Fitting a nanobody to ribosomal protein bS6

A glutamate lies on a beta strand, its charge set among methionine, leucine and tryptophan side chains. This is our site on bS6, a protein of the small ribosomal subunit, here from Planctomycetota.

The target sequence is: MTVYEGMFILDSTKYSRDPDTVTGQLNDLVTEHGGTVLVSQLWDERKLAYPINGQRKGSYWLIYFSIDGTKLAALERQCELNENVLRRLILKIDPRLAEPLVQHAQAGNSSPKPAQTTVEK

The starting nanobody is: EVQLLESGGGLVQPGGSLRLSCAASGFDFDEYVMSWVRQAPGKGPEWVSGINEGLGLLYYARSVEGRFTISRDNSKNTLYLQMNSLRAEDTAVYYCAKAPGIIVPFDPRYFDHRGQGTLVTVSS

Predicted complex (target, then binder):
């Protein structure tokens, strides 16, 4: 079991219409592959760096999860089939930092703060 | 082994400019969020700027927004900080830092590696 950080860029129109269903599908993908969701929350909503499927805005959803690393490829393939997911990026977390990062996110501190600037690239 | 080596610090007058460089090795440079963190004398570390290449996002602390520009050259495994319109409060040791994940941890305690730092002194 290894801890991963996942950023999922969601179709903002579909997300805003039914956020619980859209995000529930992501959580279910983790648990269906034998993983455990540690954090699942909105990170930010913002203009995309470039349009994806005609969308100019995305909802960035943050998930910390634990899963057997051999299951990750199957999880990513299922994400590709999900029309709500415009893009995903998943990265293995150093075990020494997993708990502090999860706690930081749970305290609401991982999202961009009002005093911080994000610039499209 | 992760290695980060900062350079480009020095003494500069208020209003001046400096460009800091950070040579990185020992990891897939373009896969991780990279940041600049600074520590003024007698103060705790302060996050300055970060870059998330995978998401195409750049981040700046409010105190440096509009004056500093972060960039990277993945072909050279080098991170840069262009600092313009420098002020006395920008005086600090500047560290190049590697985040453990995709998200910029705006709290300096959560970076997993940093270099030895390069001193920037802004003084008349």
């Amino acid at each position: 079991m290894t801890v991963y950080e996942g950023m999922f860029i969601l179709d903002s129109t579909k997300y805003s219409r039914d956020p619980d269903t859209v995000t529930g599908q992501l959580n279910d993908l983790v648990t269906e592959h034998g993983g455990t969701v540690l954090v699942s929350q909105l990170w930010d909503e913002r203009k995309l760096a470039y349009p994806i499927n005609g969308q100019r805005k995305g909802s960035y959803w943050l998930i910390y999860f634990s899963i057997d690393g051999t299951k990750l490829a199957a999880l990513e393939r299922q994400c590709e089939l999900n029309e709500n997911v415009l893009r995903r990026l998943i990265l293995k977390i150093d075990p020494r930092l997993a708990e502090p990062l999860v706690q930081h996110a749970q305290a609401g501190n991982s999202s961009p703060k009002p005093a911080q600037t994000t610039v499209e690239k | 082994e992760v290695q980060l080596l900062e350079s480009g610090g020095g003494l500069v007058q208020p209003g001046g400019s400096l460009r800091l460089s950070c040579a990185a090795s020992g990891f897939d440079f373009d896969e991780y969020v990279m940041s600049w963190v600074r520590q003024a004398p007698g103060k705790g570390p302060e996050w300055v700027s970060g870059i998330n290449e995978g998401l195409g996002l750049l981040y700046y602390a409010r105190s440096v927004e509009g004056r500093f520009t972060i960039s990277r050259d993945n072909s050279k495994n080098t991170l840069y900080l262009q600092m313009n319109s420098l002020r006395a409060e920008d005086t600090a040791v500047y560290y190049c830092a590697k985040a453990p994940g995709i998200i910029v941890p705006f709290d300096p305690r959560y970076f997993d590696h940093r270099g030895q730092g390069t001193l920037v002194t802004v003084s008349s």

Every structure and outcome we will discuss is a model's prediction, untested by experiment. Residues are numbered sequentially along each chain, with no antibody numbering scheme. Substitutions are always in the nanobody, and each variant is built on, and compared with, the best design so far, which we call the template.

We begin in CDR2 with G56I and Y59I. G56 makes a backbone hydrogen bond with target K121, and Y59 rests on target W43 and T118. The result is a predicted loss. No reliable pose emerges, so we can only suspect that the aromatic contact is missed.

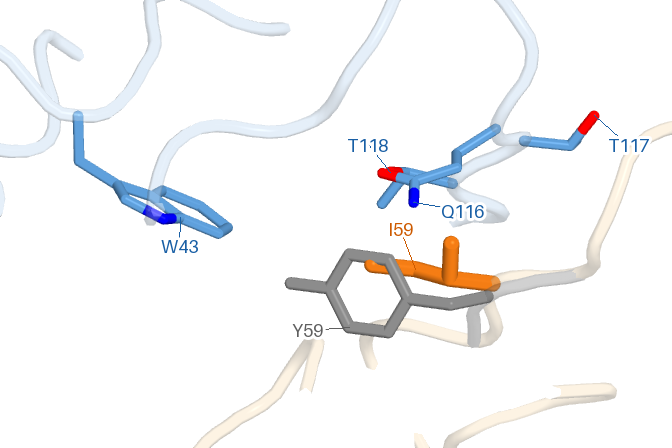
Y59I is overlaid on the template pose near target W43 and T118, with the old side chain gray, the new one orange and target residues blue. The close-ups each come from a single predicted structure, whose polar contacts are dashed; some don't hold up in repeat predictions, and the text doesn't count them.

Next, G56L comes with P100N and I102L in CDR3. Binder P100 touches target L97 and L101, while I102 lies against target M7, L89, I90 and L91 and bonds through its backbone to that glutamate, E5. Again we get a predicted loss, with an uncertain pose. Reshaping these hydrophobic contacts may be the cost.

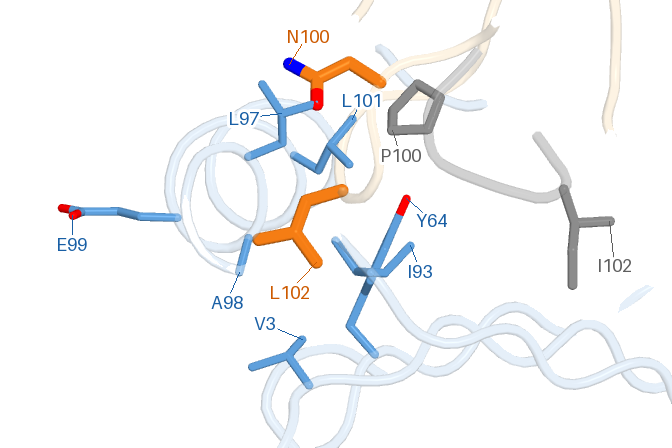
I102L and P100N are overlaid on the template pose near target I93, L97 and L101.

Now take G56V with D112V, which replaces an aspartate that grazes target L97. The prediction is essentially unchanged, and we keep the template. V56 trades the K121 bond for packing against target A49 and Y50, and V112 meets L97. Other contacts come and go, perhaps cancelling out, but position 56 evidently need not be glycine.

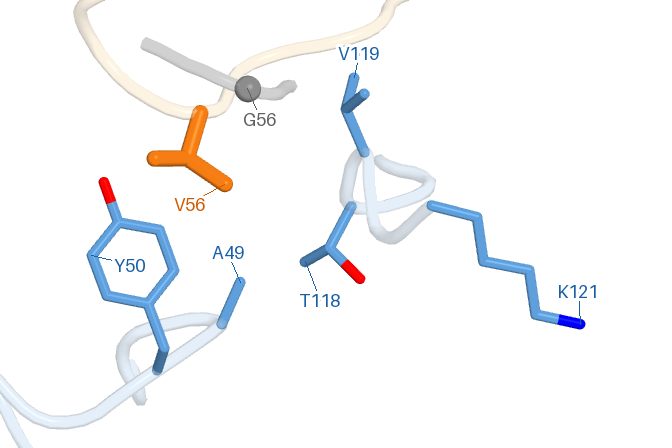
G56V is shown with target A49, Y50 and K121.

L57S and I103S put serines in place of two hydrophobic residues. L57 touches target W43, R46 and T118; I103 touches target E5, M7, W43 and L62, with a backbone bond to E5. The pair gives a predicted loss. There is no dependable pose, and we cannot divide the blame.

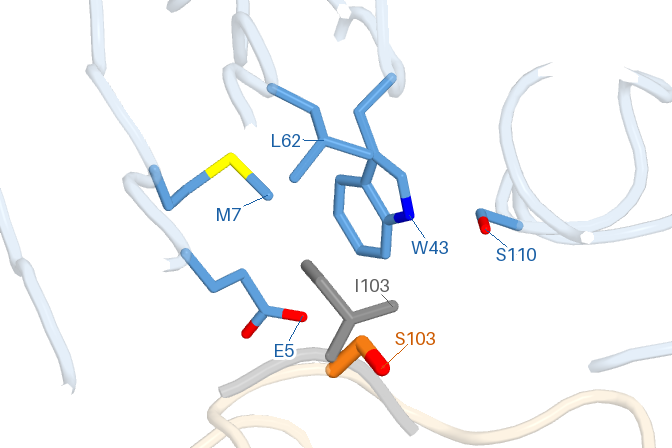
I103S is overlaid on the template pose among target E5, M7, W43 and L62.

Consider P100W with F106Q. The proline sits against target L97 and L101, the phenylalanine against target Q116. This variant is predicted to be about level with the template, which stays. Its pose is uncertain, so contacts cannot explain the tolerance.

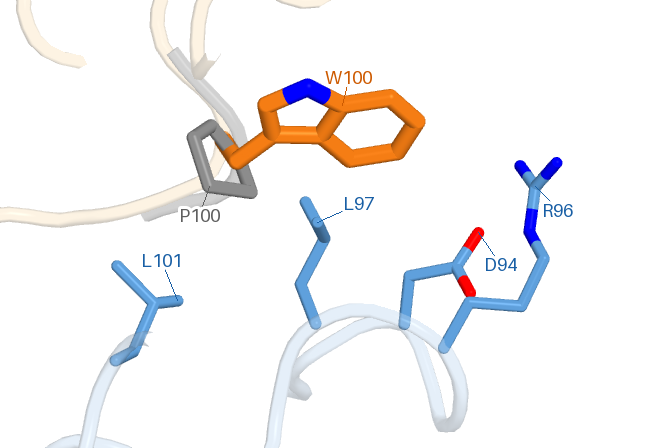
P100W is shown near target D94, R96, L97 and L101.

E53P replaces a glutamate that forms a salt bridge with target K121, and I103Y puts a ring where isoleucine meets target W43 and L62. A predicted loss follows, without a trustworthy pose. The missing charge, a constrained backbone or crowding at 103 could each contribute.

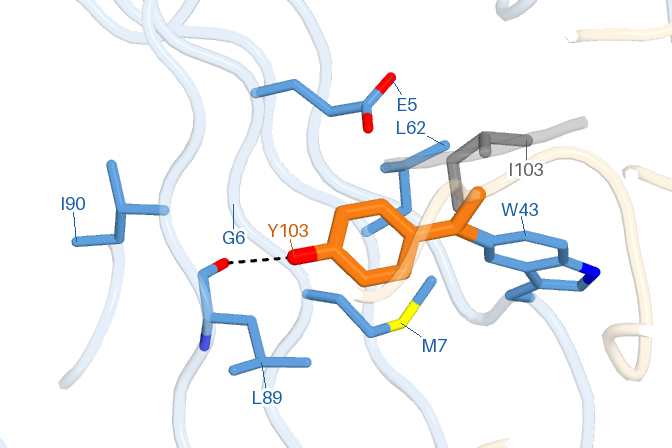
I103Y is shown with target E5, M7, W43 and L62.

What about two tyrosines, G56Y and I102Y, at the glycine bonded to target K121 and the isoleucine lying across the target's strands? This is a predicted loss, and the binder cannot be placed with confidence. Position 102 may prefer the shape of isoleucine, though both variants that replace it also change 56.

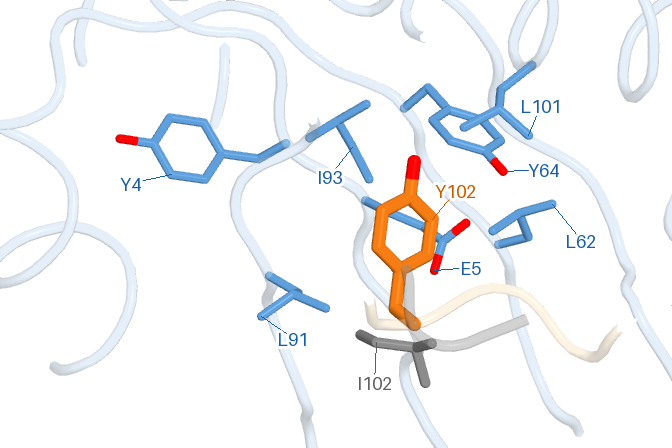
I102Y is overlaid on the template pose near target E5, Y64, L91 and I93.

We turn to Y32F, I103S and Y110N. Y32, in CDR1, touches target L91; I103 sits by target E5 and W43; Y110 leans on target P100, L101 and H104. Here we have a predicted gain, and all three enter the template. In a shifted pose, F32 keeps L91, N110 meets target L97, and S103 adds hydrogen bonds to target E5 and Y64. The backbones of binder G54 and L55 also bond to target Y50 and Y60, respectively. A small hydroxyl plausibly suits the polar spot around E5, although the same serine accompanied a loss when paired with L57S.

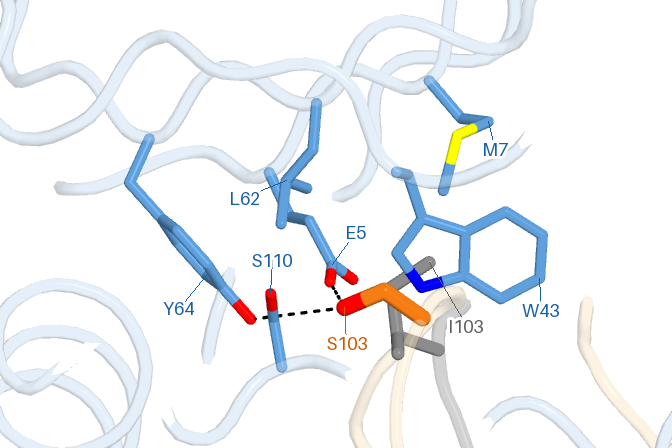
I103S is shown with target E5, W43, L62 and Y64.

G54M and L55K change those two backbone-bonded residues, of which L55 also covers target M7, I9 and L89. The predicted loss is large, and no pose is reliable. Lysine would bring a charge onto a hydrophobic patch, and methionine may not fit where glycine does.

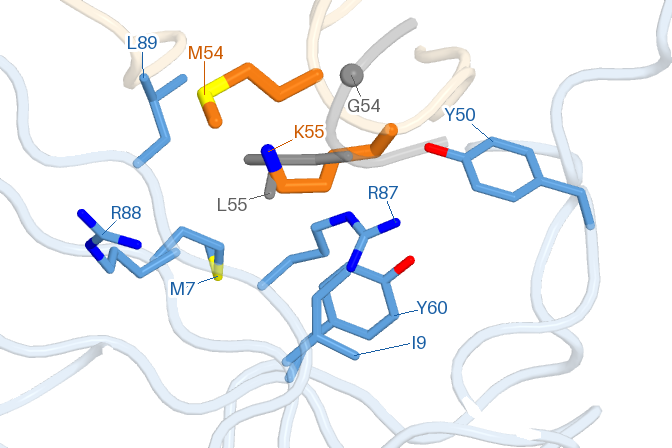
L55K and G54M are overlaid on the template pose near target M7, I9, Y50, Y60 and L89.

Then come E31Y, S103M and D112R. E31 brushes target L89, S103 bonds to target E5 and Y64, and D112 lies near the like charge of target D94. Together they bring a predicted loss, with the pose unresolved. Methionine lacks serine's hydroxyl, which may outweigh any relief of charge repulsion.

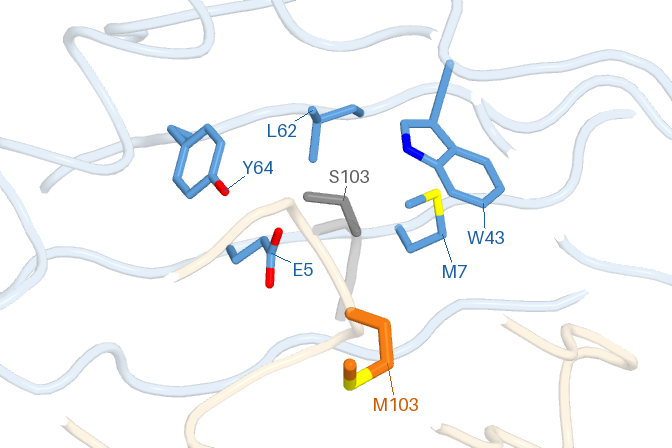
S103M is overlaid on the template pose beside target E5, W43 and Y64.

D112R appears again, now with L57G and F106M. In this template, L57 contacts target W43, R46 and Y60, while F106 has no stable partner. We see a large predicted loss. Without a credible pose, our best guess is that stripping away the leucine removes useful packing.

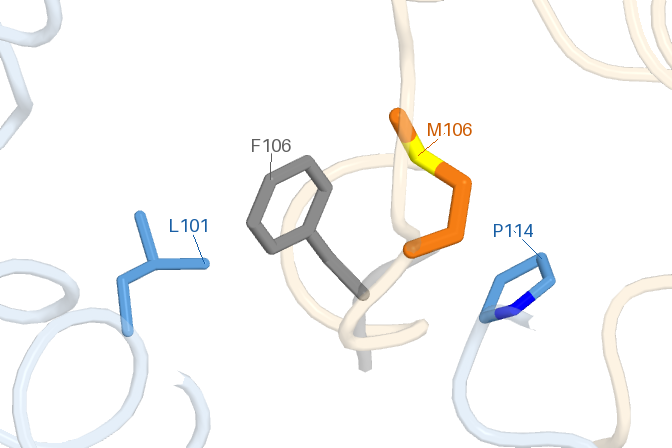
F106M is shown with target L101 and P114.

The next variant combines L58I and G101S. L58 touches target T117, and G101 only skims target E5 and L91. The outcome is a large predicted gain, and both substitutions join the template. I58 makes no lasting target contact, while S101 settles against L101 on a target helix. That added packing may help, as may a less flexible CDR3, but the contact changes are modest for so large an effect.

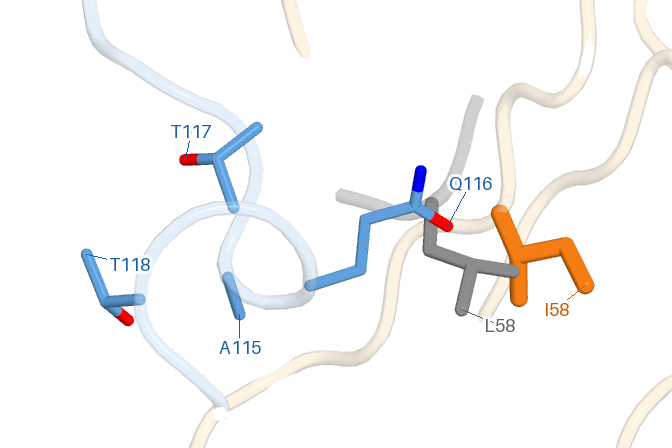
L58I is shown near target A115, Q116, T117 and T118.

With L57A and V104R, we change a leucine resting on target W43 and Y60 and a valine resting on target L101. This produces a large predicted loss. The nanobody adopts a different pose, with A57 against target A107 and R104 scarcely reaching E5. Losing two hydrophobic supports probably undermines the earlier arrangement.

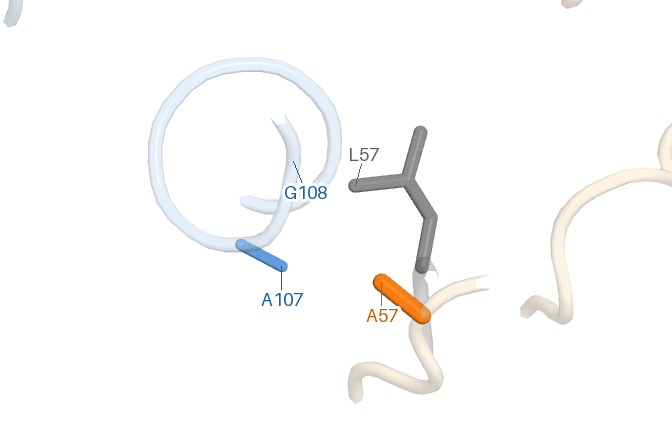
L57A is shown near target A107 and G108, with the old binder overlaid on the new pose.

F32P and P100R alter the residues that touch target L91 and L97, respectively. The predicted loss is again large. R100 keeps L97 and forms a salt bridge with target D94, but P32 loses hold of L91. Proline may also distort CDR1; in any case, a new salt bridge does not guarantee a better design.

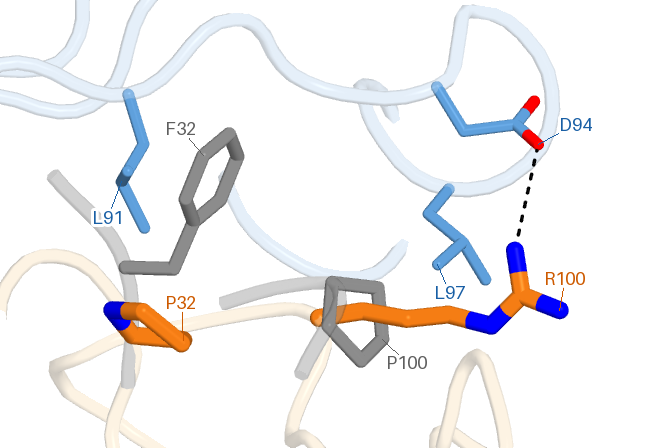
P100R and F32P are shown with target L91, D94 and L97.

S101N and V104A both replace residues that lie against target L101. They lead to a large predicted loss. The pose shifts: N101 keeps L101 and bonds to target E5, but A104 has no steady contact, and binder N110 leaves target L97. The lost packing seems to matter more than the added hydrogen bond.

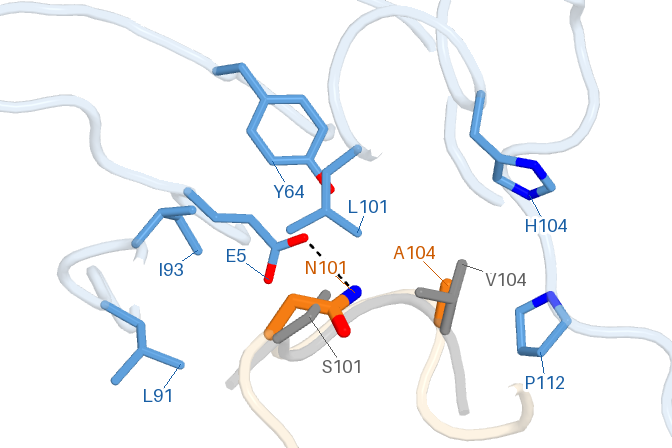
S101N and V104A are shown with target E5, L101 and H104.

Now D30S changes an aspartate at the fringe of target L89, and S101G returns the serine on target L101 to glycine. A large predicted loss results. S30 has no stable contact, and G101 only brushes target E5, L91 and I93. Since D30 makes so little contact, this points toward S101 as important, without strictly isolating it.

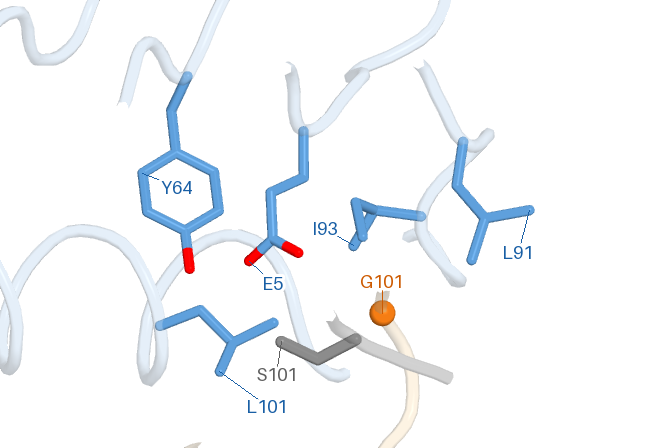
S101G is shown with target E5, L91, I93 and L101.

Take N52I, L57A and P100G. N52 grazes target L89, L57 covers target W43 and Y60, and binder P100 meets target L97. The combination gives a large predicted loss. I52 remains marginal, A57 loses its partners, and G100 makes only glancing contacts. Reduced packing in both loops is a likely reason.

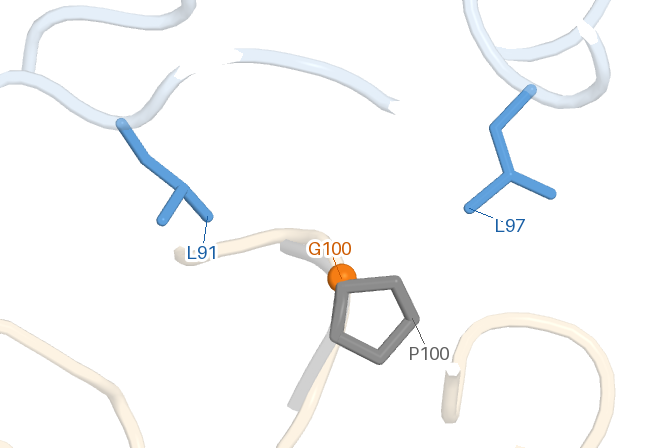
P100G is shown with target L91 and L97.

So the best design carries Y32F, L58I, G101S, I103S and Y110N. It represents a large predicted gain over the start, with moderate confidence in the modelled interface.

Its sequence is: EVQLLESGGGLVQPGGSLRLSCAASGFDFDEFVMSWVRQAPGKGPEWVSGINEGLGLIYYARSVEGRFTISRDNSKNTLYLQMNSLRAEDTAVYYCAKAPSISVPFDPRNFDHRGQGTLVTVSS

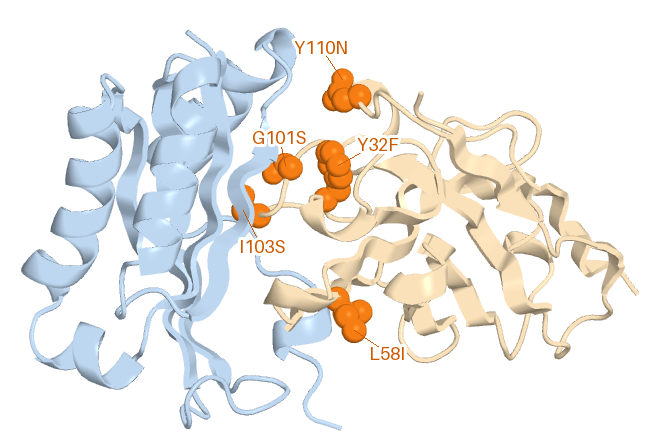
The whole final complex has the target in pale blue and the binder in pale orange, with side chains that differ from the start as orange spheres.

What, then, does this target want? The predictions favor hydrophobic cover for its strands: binder L55 on target M7, I9 and L89, binder L57 and Y59 on target W43, and binder F32 and I102 on target L91. Within that patch, they favor backbone bonds from binder 102 and 103 to target E5, and a small hydroxyl at 103 that reaches both E5 and target Y64. Along the helix, the favored design sets P100 and N110 against target L97, and serine 101 and valine 104 against target L101.

They disfavor shrinking binder 57, placing a charge at 55, putting proline at 32, adding bulk at 103, or giving up I102, S101 or V104. Because these substitutions all come in combinations, each preference is an inference. Still, the predictions repeatedly favor keeping the hydrophobic packing, even when a new hydrogen bond or salt bridge is on offer.